# Designing a minibinder for an ArnR1-like winged helix-turn-helix protein

The target is an ArnR1-like winged helix-turn-helix domain-containing protein from a Candidatus Lokiarchaeota archaeon.

Target sequence: MSNNSGTNFFKLFRRRGFSETLEILAECPNFELQQSLFFKRLTNSNSYPNIFFRVKSDLLKHNLIAYKLDKENNKVIYLTEKGVKIWNRINEIEKLL

Starting binder sequence: SAAASRRRFVRKLKRESRDFLRSLGATELAAQLIDDDGDDPEDQAELATFIMSEAVSDAREQGDRRSARLFAAHLSRLRRRLADHQ

Co-folded model of the target and the binder:
């Protein structure tokens, strides 16, 4: 149950794209953002969109994010319930430090 | 295979866009179009499109109308070539 993805949490978490993606989406209404605006947010924080693409498959594999389409067929990234729970746990740990 | 052909095509367009950005002095935007490994070619196409649209916006904000027109023309061609390939 808690095994065999082959993914070590600390290996994934230390990647810039992991925490920045969760943080950006967690700040948005309904935990969602159109992908073009998400890229703009990364660029404004002096990050590059490729840091997201390096973690995208892992975020999807672990069901932390997902995609949907808006009315104009634009891709929208959102935090899943699991993604929100993980982000909340990260914040709880940070409060203890 | 068709997926491999698409991946090669998108990498070619990314390189062309990177070279074009460099030729007009947009070196920081060009640096964001590094050849990245293993990714979905549609993600890389979206990245190239985003970076070119930022180049247009930046040139317009700087009052560089010539560069803005050249970047906009390249962006338009990029979109058409992505759509027409397969």
């Amino acid at each position: 149950m808690s095994n065999n993805s082959g993914t070590n949490f600390f290996k994934l978490f230390r990647r810039r794209g992991f925490s920045e993606t969760l943080e950006i989406l967690a700040e948005c209404p309904n935990f969602e953002l159109q992908q073009s605006l998400f890229f703009k947010r990364l660029t404004n924080s002096n990050s590059y969109p490729n840091i997201f693409f390096r973690v995208k498959s892992d975020l999807l594999k672990h069901n932390l994010i997902a995609y949907k389409l808006d009315k104009e067929n634009n891709k929208v990234i959102y935090l899943t319930e699991k993604g929100v729970k993980i982000w909340n746990r990260i914040n709880e740990i940070e409060k203890l430090l | 295979s068709a997926a491999a052909s698409r991946r090669r095509f998108v990498r070619k367009l990314k390189r062309e866009s990177r070279d074009f950005l460099r030729s007009l002095g947009a070196t920081e935007l060009a640096a964001q179009l590094i050849d990245d490994d293993g990714d979905d070619p549609e993600d890389q196409a979206e990245l190239a499109t985003f970076i070119m649209s930022e180049a247009v916006s930046d040139a317009r904000e700087q009052g560089d109308r010539r560069s803005a027109r050249l970047f906009a023309a390249h962006l338009s061609r990029l979109r058409r070539r992505l759509a027409d390939h397969q």

Every structure and outcome here is a computer prediction, and none is a laboratory measurement.

## The binder's third helix and its surroundings

What happens when the starting binder receives E28K, E46W and F50W together?

The modelled interaction gets stronger, and this variant becomes the best design so far. In the binder's third helix, E46 makes a hydrogen bond to target Q35 and a salt bridge to K75, whereas W46 lies against target Q35, S36, F39 and F53. The change to W50 keeps contact with target F39 and K40, trading P49 for S36 and T43. Binder Q32 now meets target P49, while position 28 has no steady contact either way. Broad rings plausibly suit this partly aromatic surface, though no single replacement can take the credit.

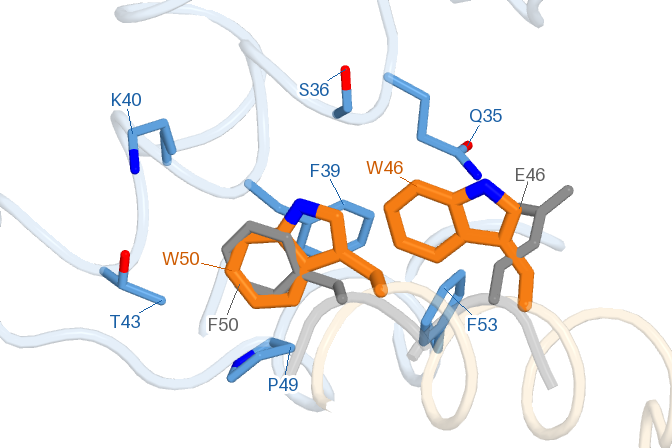
F50W and E46W among target Q35, S36, F39, K40, T43, P49 and F53, with old side chains gray, new ones orange and target residues blue. Here and below, any dashes link polar atoms that lie close in one sampled model; only those that persist from model to model count as bonds in the text.

How does this design respond to Q44D with E54Q, both in the third helix?

The pair is inferior by the score and is dropped. Binder Q44 hydrogen-bonds to target N50, which the shorter aspartate only grazes. At binder position 54, a salt bridge to target K40 becomes a neutral hydrogen bond. New contacts, from binder I34 to target N50 and binder W50 to target S36, apparently do not compensate.

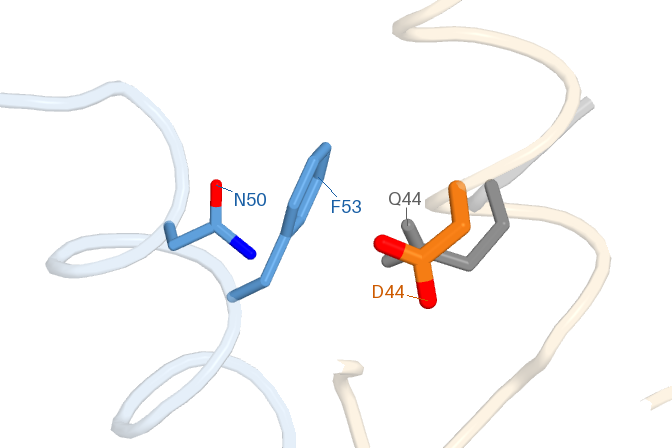
Q44D beside target N50 and F53.

What follows from combining Q32M, D43Y and Q44V?

This set is predicted to be severely damaging, and the binder can no longer be placed reliably. In the best design so far, Q32 in the second helix touches target P49, D43 rests on target F53 and pairs with K56, and Q44 bonds to target N50. Tyrosine cannot keep the salt bridge, nor valine the hydrogen bond, but their separate costs are unknown.

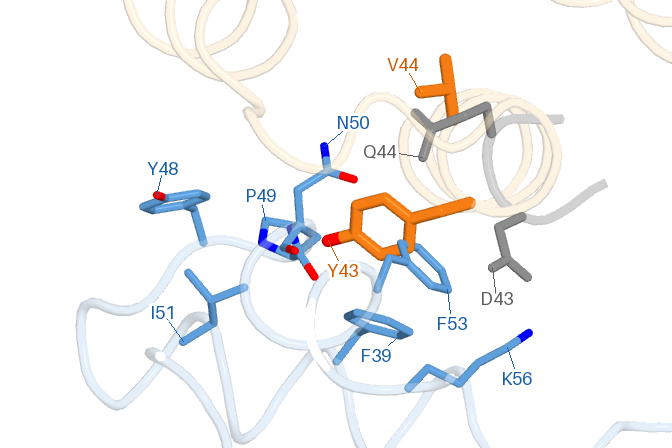
D43Y and Q44V overlaid on the earlier pose, near target F39, Y48, P49, N50, F53 and K56.

What does Q44D do by itself?

It makes the modelled interaction weaker, with the binder's position now uncertain. Aspartate is shorter than glutamine and cannot donate a side-chain hydrogen bond, so it may be a poor partner for target N50.

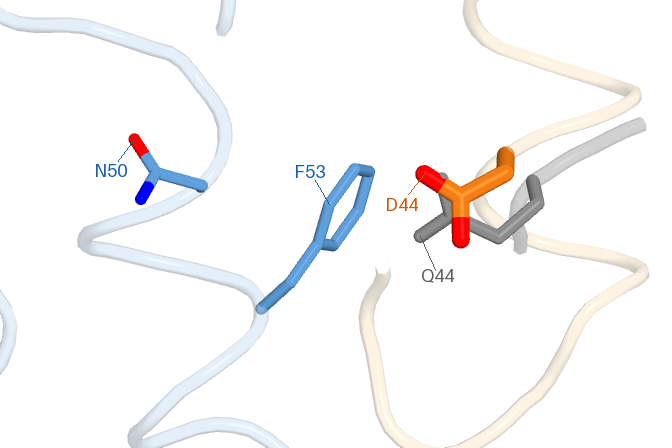
Q44D on its own, with target N50 and F53.

And how does Q44R compare with the best design so far?

It too is inferior by the score, and yields no dependable binding arrangement. Arginine has length and hydrogen-bond donors, yet does not stand in for glutamine. With both charges disfavored, the neutral amide's size and bonding geometry seem to suit target N50, and Q44 stays.

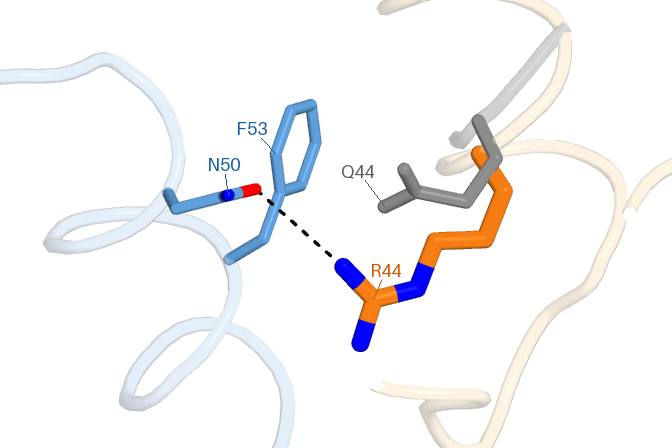
Q44R next to target N50 and F53.

## The connecting loop and the helices on either side

What is the effect of D39Y, in the loop before the binder's third helix?

The replacement is predicted to be advantageous and is carried forward. Binder D39 has no steady partner, but Y39 reaches target N50, F53 and R54. Its ring probably helps by covering the phenylalanine and the flat ends of the two polar side chains. Binder W50 also gains a hydrogen bond to the backbone of target S36.

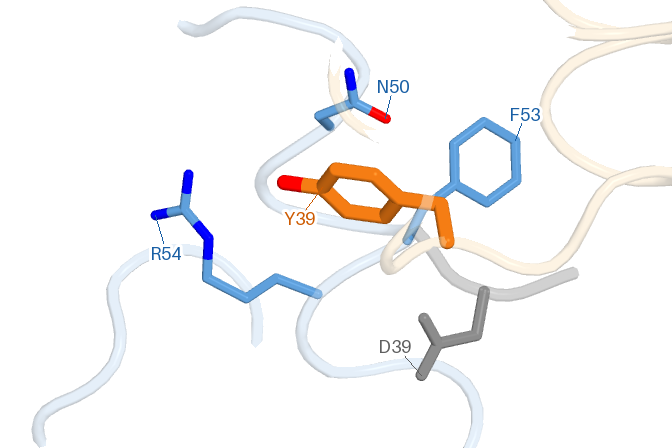
D39Y with target N50, F53 and R54.

With Y39 in place, how do Q32A and E54I fare?

The variant is far inferior by the score, and its docking is uncertain. Alanine offers little to target P49, where binder Q32 rests, and isoleucine cannot reproduce the salt bridge from binder E54 to target K40. Either loss could matter.

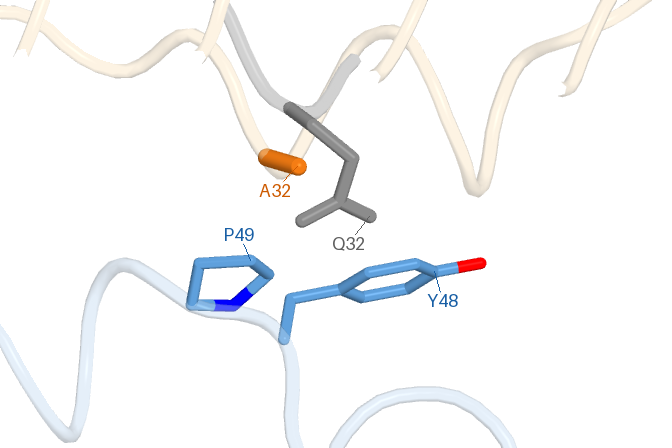
Q32A near target Y48 and P49.

What comes of Y39W, D43N and W46K together?

The modelled interaction gets much weaker, leaving no trustworthy complex. Tryptophan enlarges the ring that sits against target N50, F53 and R54. Asparagine removes the charge that pairs with target K56, and lysine replaces the ring covering target Q35, S36 and F39. The combination cannot tell us whether W39 alone would fit.

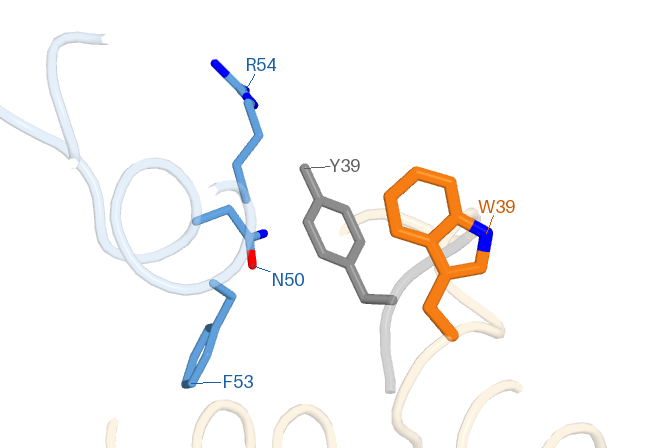
Y39W overlaid on the earlier pose, beside target N50, F53 and R54.

How does the single replacement Q32F turn out?

It is predicted to be highly damaging, with no reliable placement of the binder. Binder Q32 touches target P49, and aromatic rings often stack well on proline, so the contacts do not explain this result. The design keeps Q32 for now.

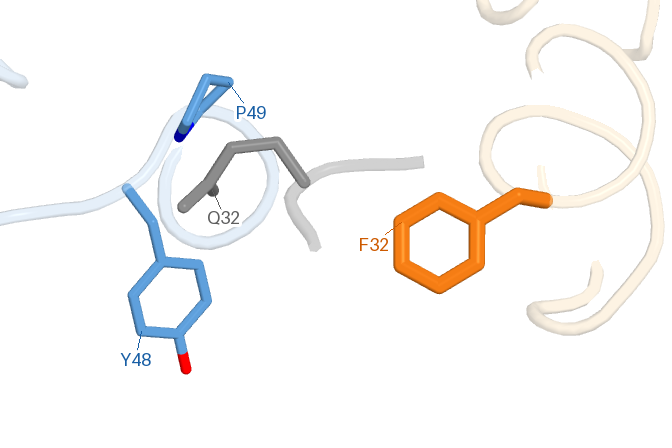
Q32F overlaid on the earlier pose, near target Y48 and P49.

Where do Y39D, W46R and W50L leave the design?

They leave it far inferior by the score, without a credible docked structure. These replacements remove the binder's rings from the target's N50, F53 and R54 patch and from the helix bearing Q35, S36, F39 and T43. Leucine also cannot donate tryptophan's hydrogen bond to the S36 backbone. Lost aromatic coverage is a likely cause, though the share of each ring is unknown.

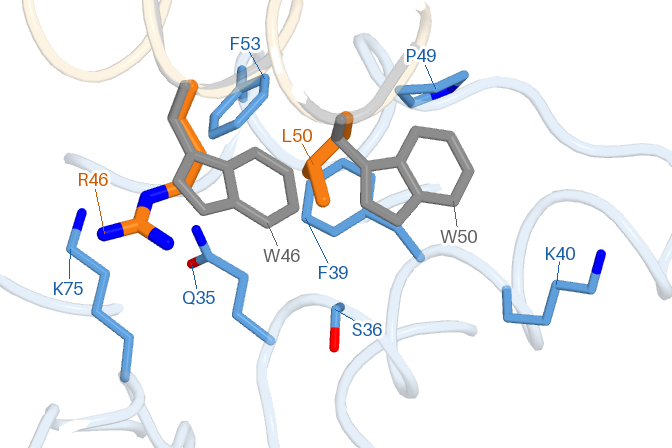
W50L and W46R overlaid on the earlier pose, with target Q35, S36, F39, K40, P49, F53 and K75.

What happens when Q32F is paired with I34P, in the adjoining loop?

The modelled interaction gets stronger, and both replacements enter the best design so far. Binder F32 covers target T43 as well as P49. Where binder I34 only brushes target N50, P34 sits against target Y48. Since Q32F alone is damaging, its effect depends on position 34. Proline may shape the loop so that the phenylalanine fits, or may help through its own contact, but it is not tested alone.

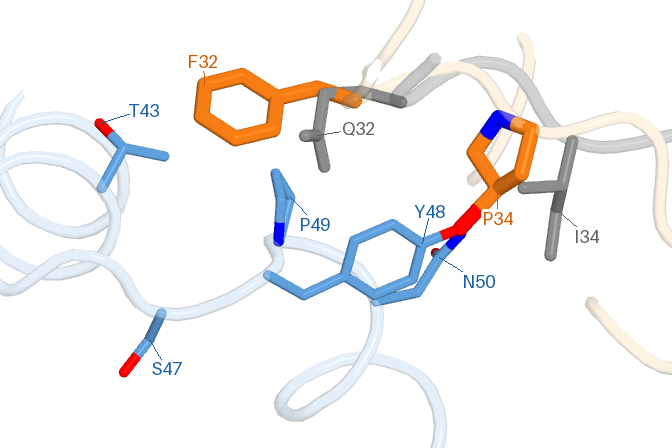
Q32F and I34P with target T43, S47, Y48, P49 and N50.

How does this design take D43Y, W46M and D58Q, all in the third helix?

The trio is predicted to be very damaging, and the binding arrangement becomes uncertain. Tyrosine again removes the salt bridge to target K56, while flexible methionine replaces the broad ring lying on target Q35, S36, F39 and F53. Binder D58 has no steady contact to lose. The first two replacements are the likelier causes, but neither is isolated.

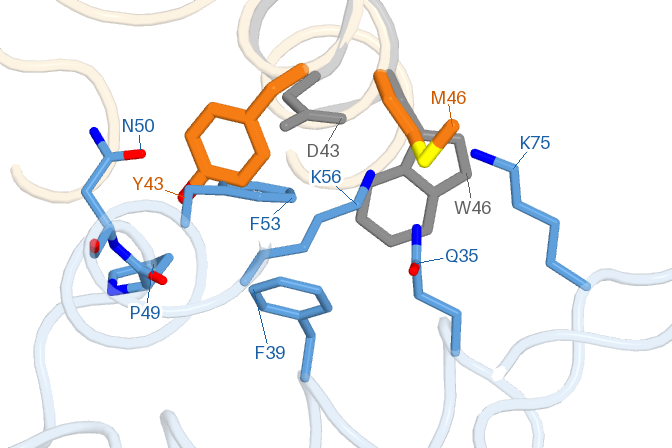
W46M and D43Y overlaid on the earlier pose, near target Q35, F39, P49, N50, F53, K56 and K75.

## The rim of the interface and beyond

What do R11K, in the binder's first helix, and S57E, in its third, do together?

The modelled interaction gets much weaker. Neither position has a steady target contact before or after, yet the binder shifts, and its Y39 loses a hydrogen bond to target R54 that is present in the best design so far. The contacts do not explain why it moves.

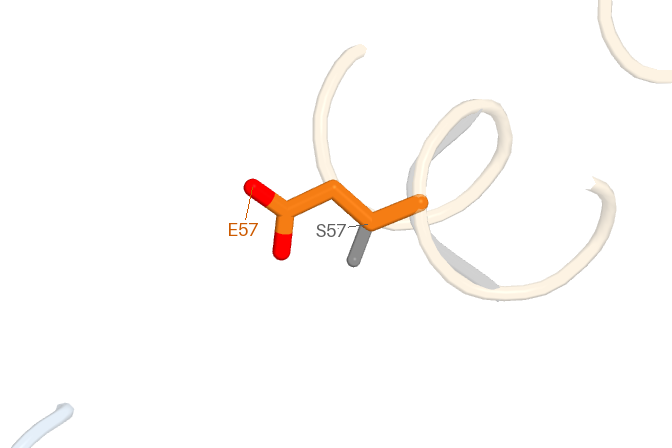
S57E, with the old binder overlaid on the new pose and no target residue near enough to draw.

What about A31S, E61R and H85S, spread over the binder's second, third and fourth helices?

This variant is far inferior by the score and cannot be docked with confidence. Binder A31 only skims target Y48, and E61 and H85 have no steady partners. The contacts offer little explanation, although an effect on the binder's own helices is possible.

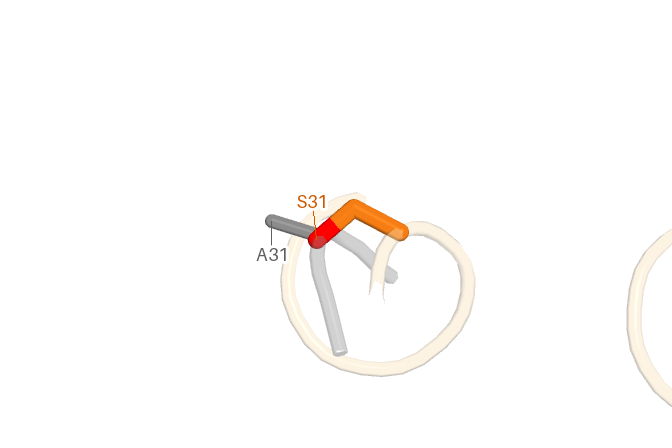
A31S, with no target residue close enough to be shown.

What does E54A do on its own?

The replacement is predicted to be severely damaging, and the binder's placement becomes unreliable. Alanine removes the salt bridge to target K40. The earlier variants carrying glutamine or isoleucine here also fall behind, but this one isolates the position and suggests that the charge pair matters.

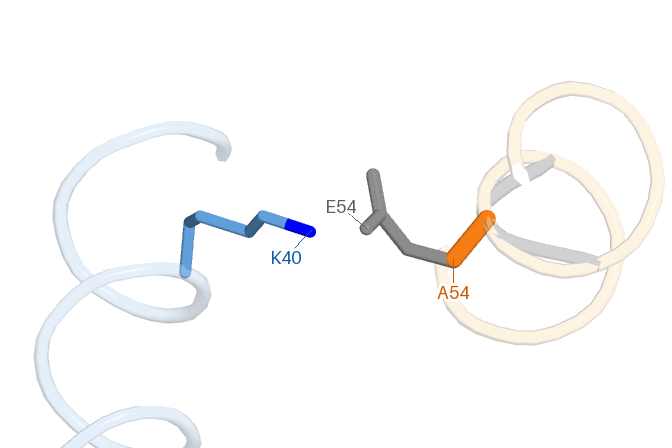
E54A overlaid on the earlier pose, opposite target K40.

What is the result of F32V, with P34 still present?

The modelled interaction gets much weaker, so F32 stays. Valine keeps contact with target P49 but no longer reaches T43. In this setting, a hydrophobic side chain apparently needs enough size to span both.

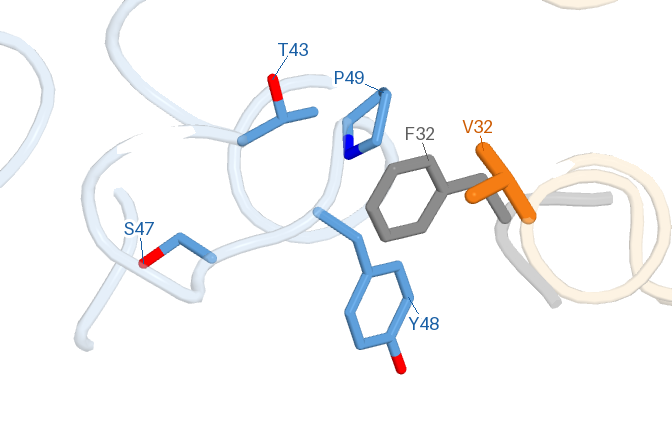
F32V near target T43, S47, Y48 and P49.

## What the target wants from a binder

The best design overall carries E28K, Q32F, I34P, D39Y, E46W and F50W. It is far superior to the start by the score, and its interface is predicted with confidence.

Final binder sequence: SAAASRRRFVRKLKRESRDFLRSLGATKLAAFLPDDDGYDPEDQAWLATWIMSEAVSDAREQGDRRSARLFAAHLSRLRRRLADHQ

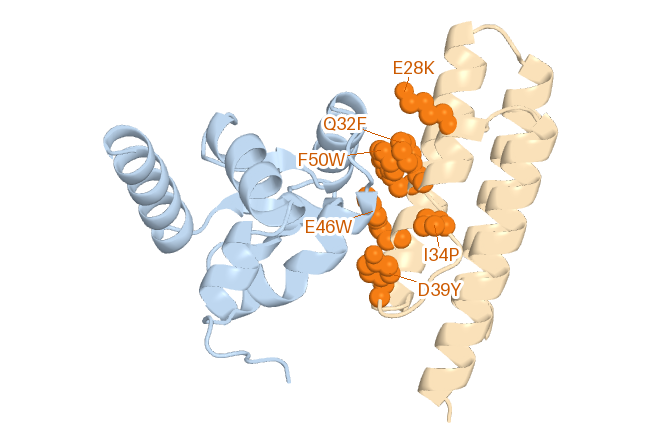
The whole final complex, with the target pale blue, the binder pale orange and side chains that differ from the start as orange spheres.

The predictions favor broad aromatic coverage of the target's helices. Binder W46 and W50, introduced together, cover the surface around target S36 and F39, and W50 bonds to the S36 backbone. Binder L47, never varied, adds hydrophobic contact with target P49 and F53. In the loop, Y39 lies against target N50, F53 and R54 and hydrogen-bonds to R54. Binder F32 spans target T43 and P49, but is favored only alongside P34, which meets target Y48.

Around these rings, the predictions favor matched polar partners: an acid at binder position 54 for target K40, and glutamine at binder position 44 for target N50. Binder D43 pairs with target K56 and seems worth keeping, though it is only ever changed in combination.

They disfavor aspartate or arginine at binder position 44, alanine at 54, valine in place of F32, and combinations that strip away the tryptophans. Even replacements with little or no target contact can be damaging in the model, so such positions should not be assumed free to change.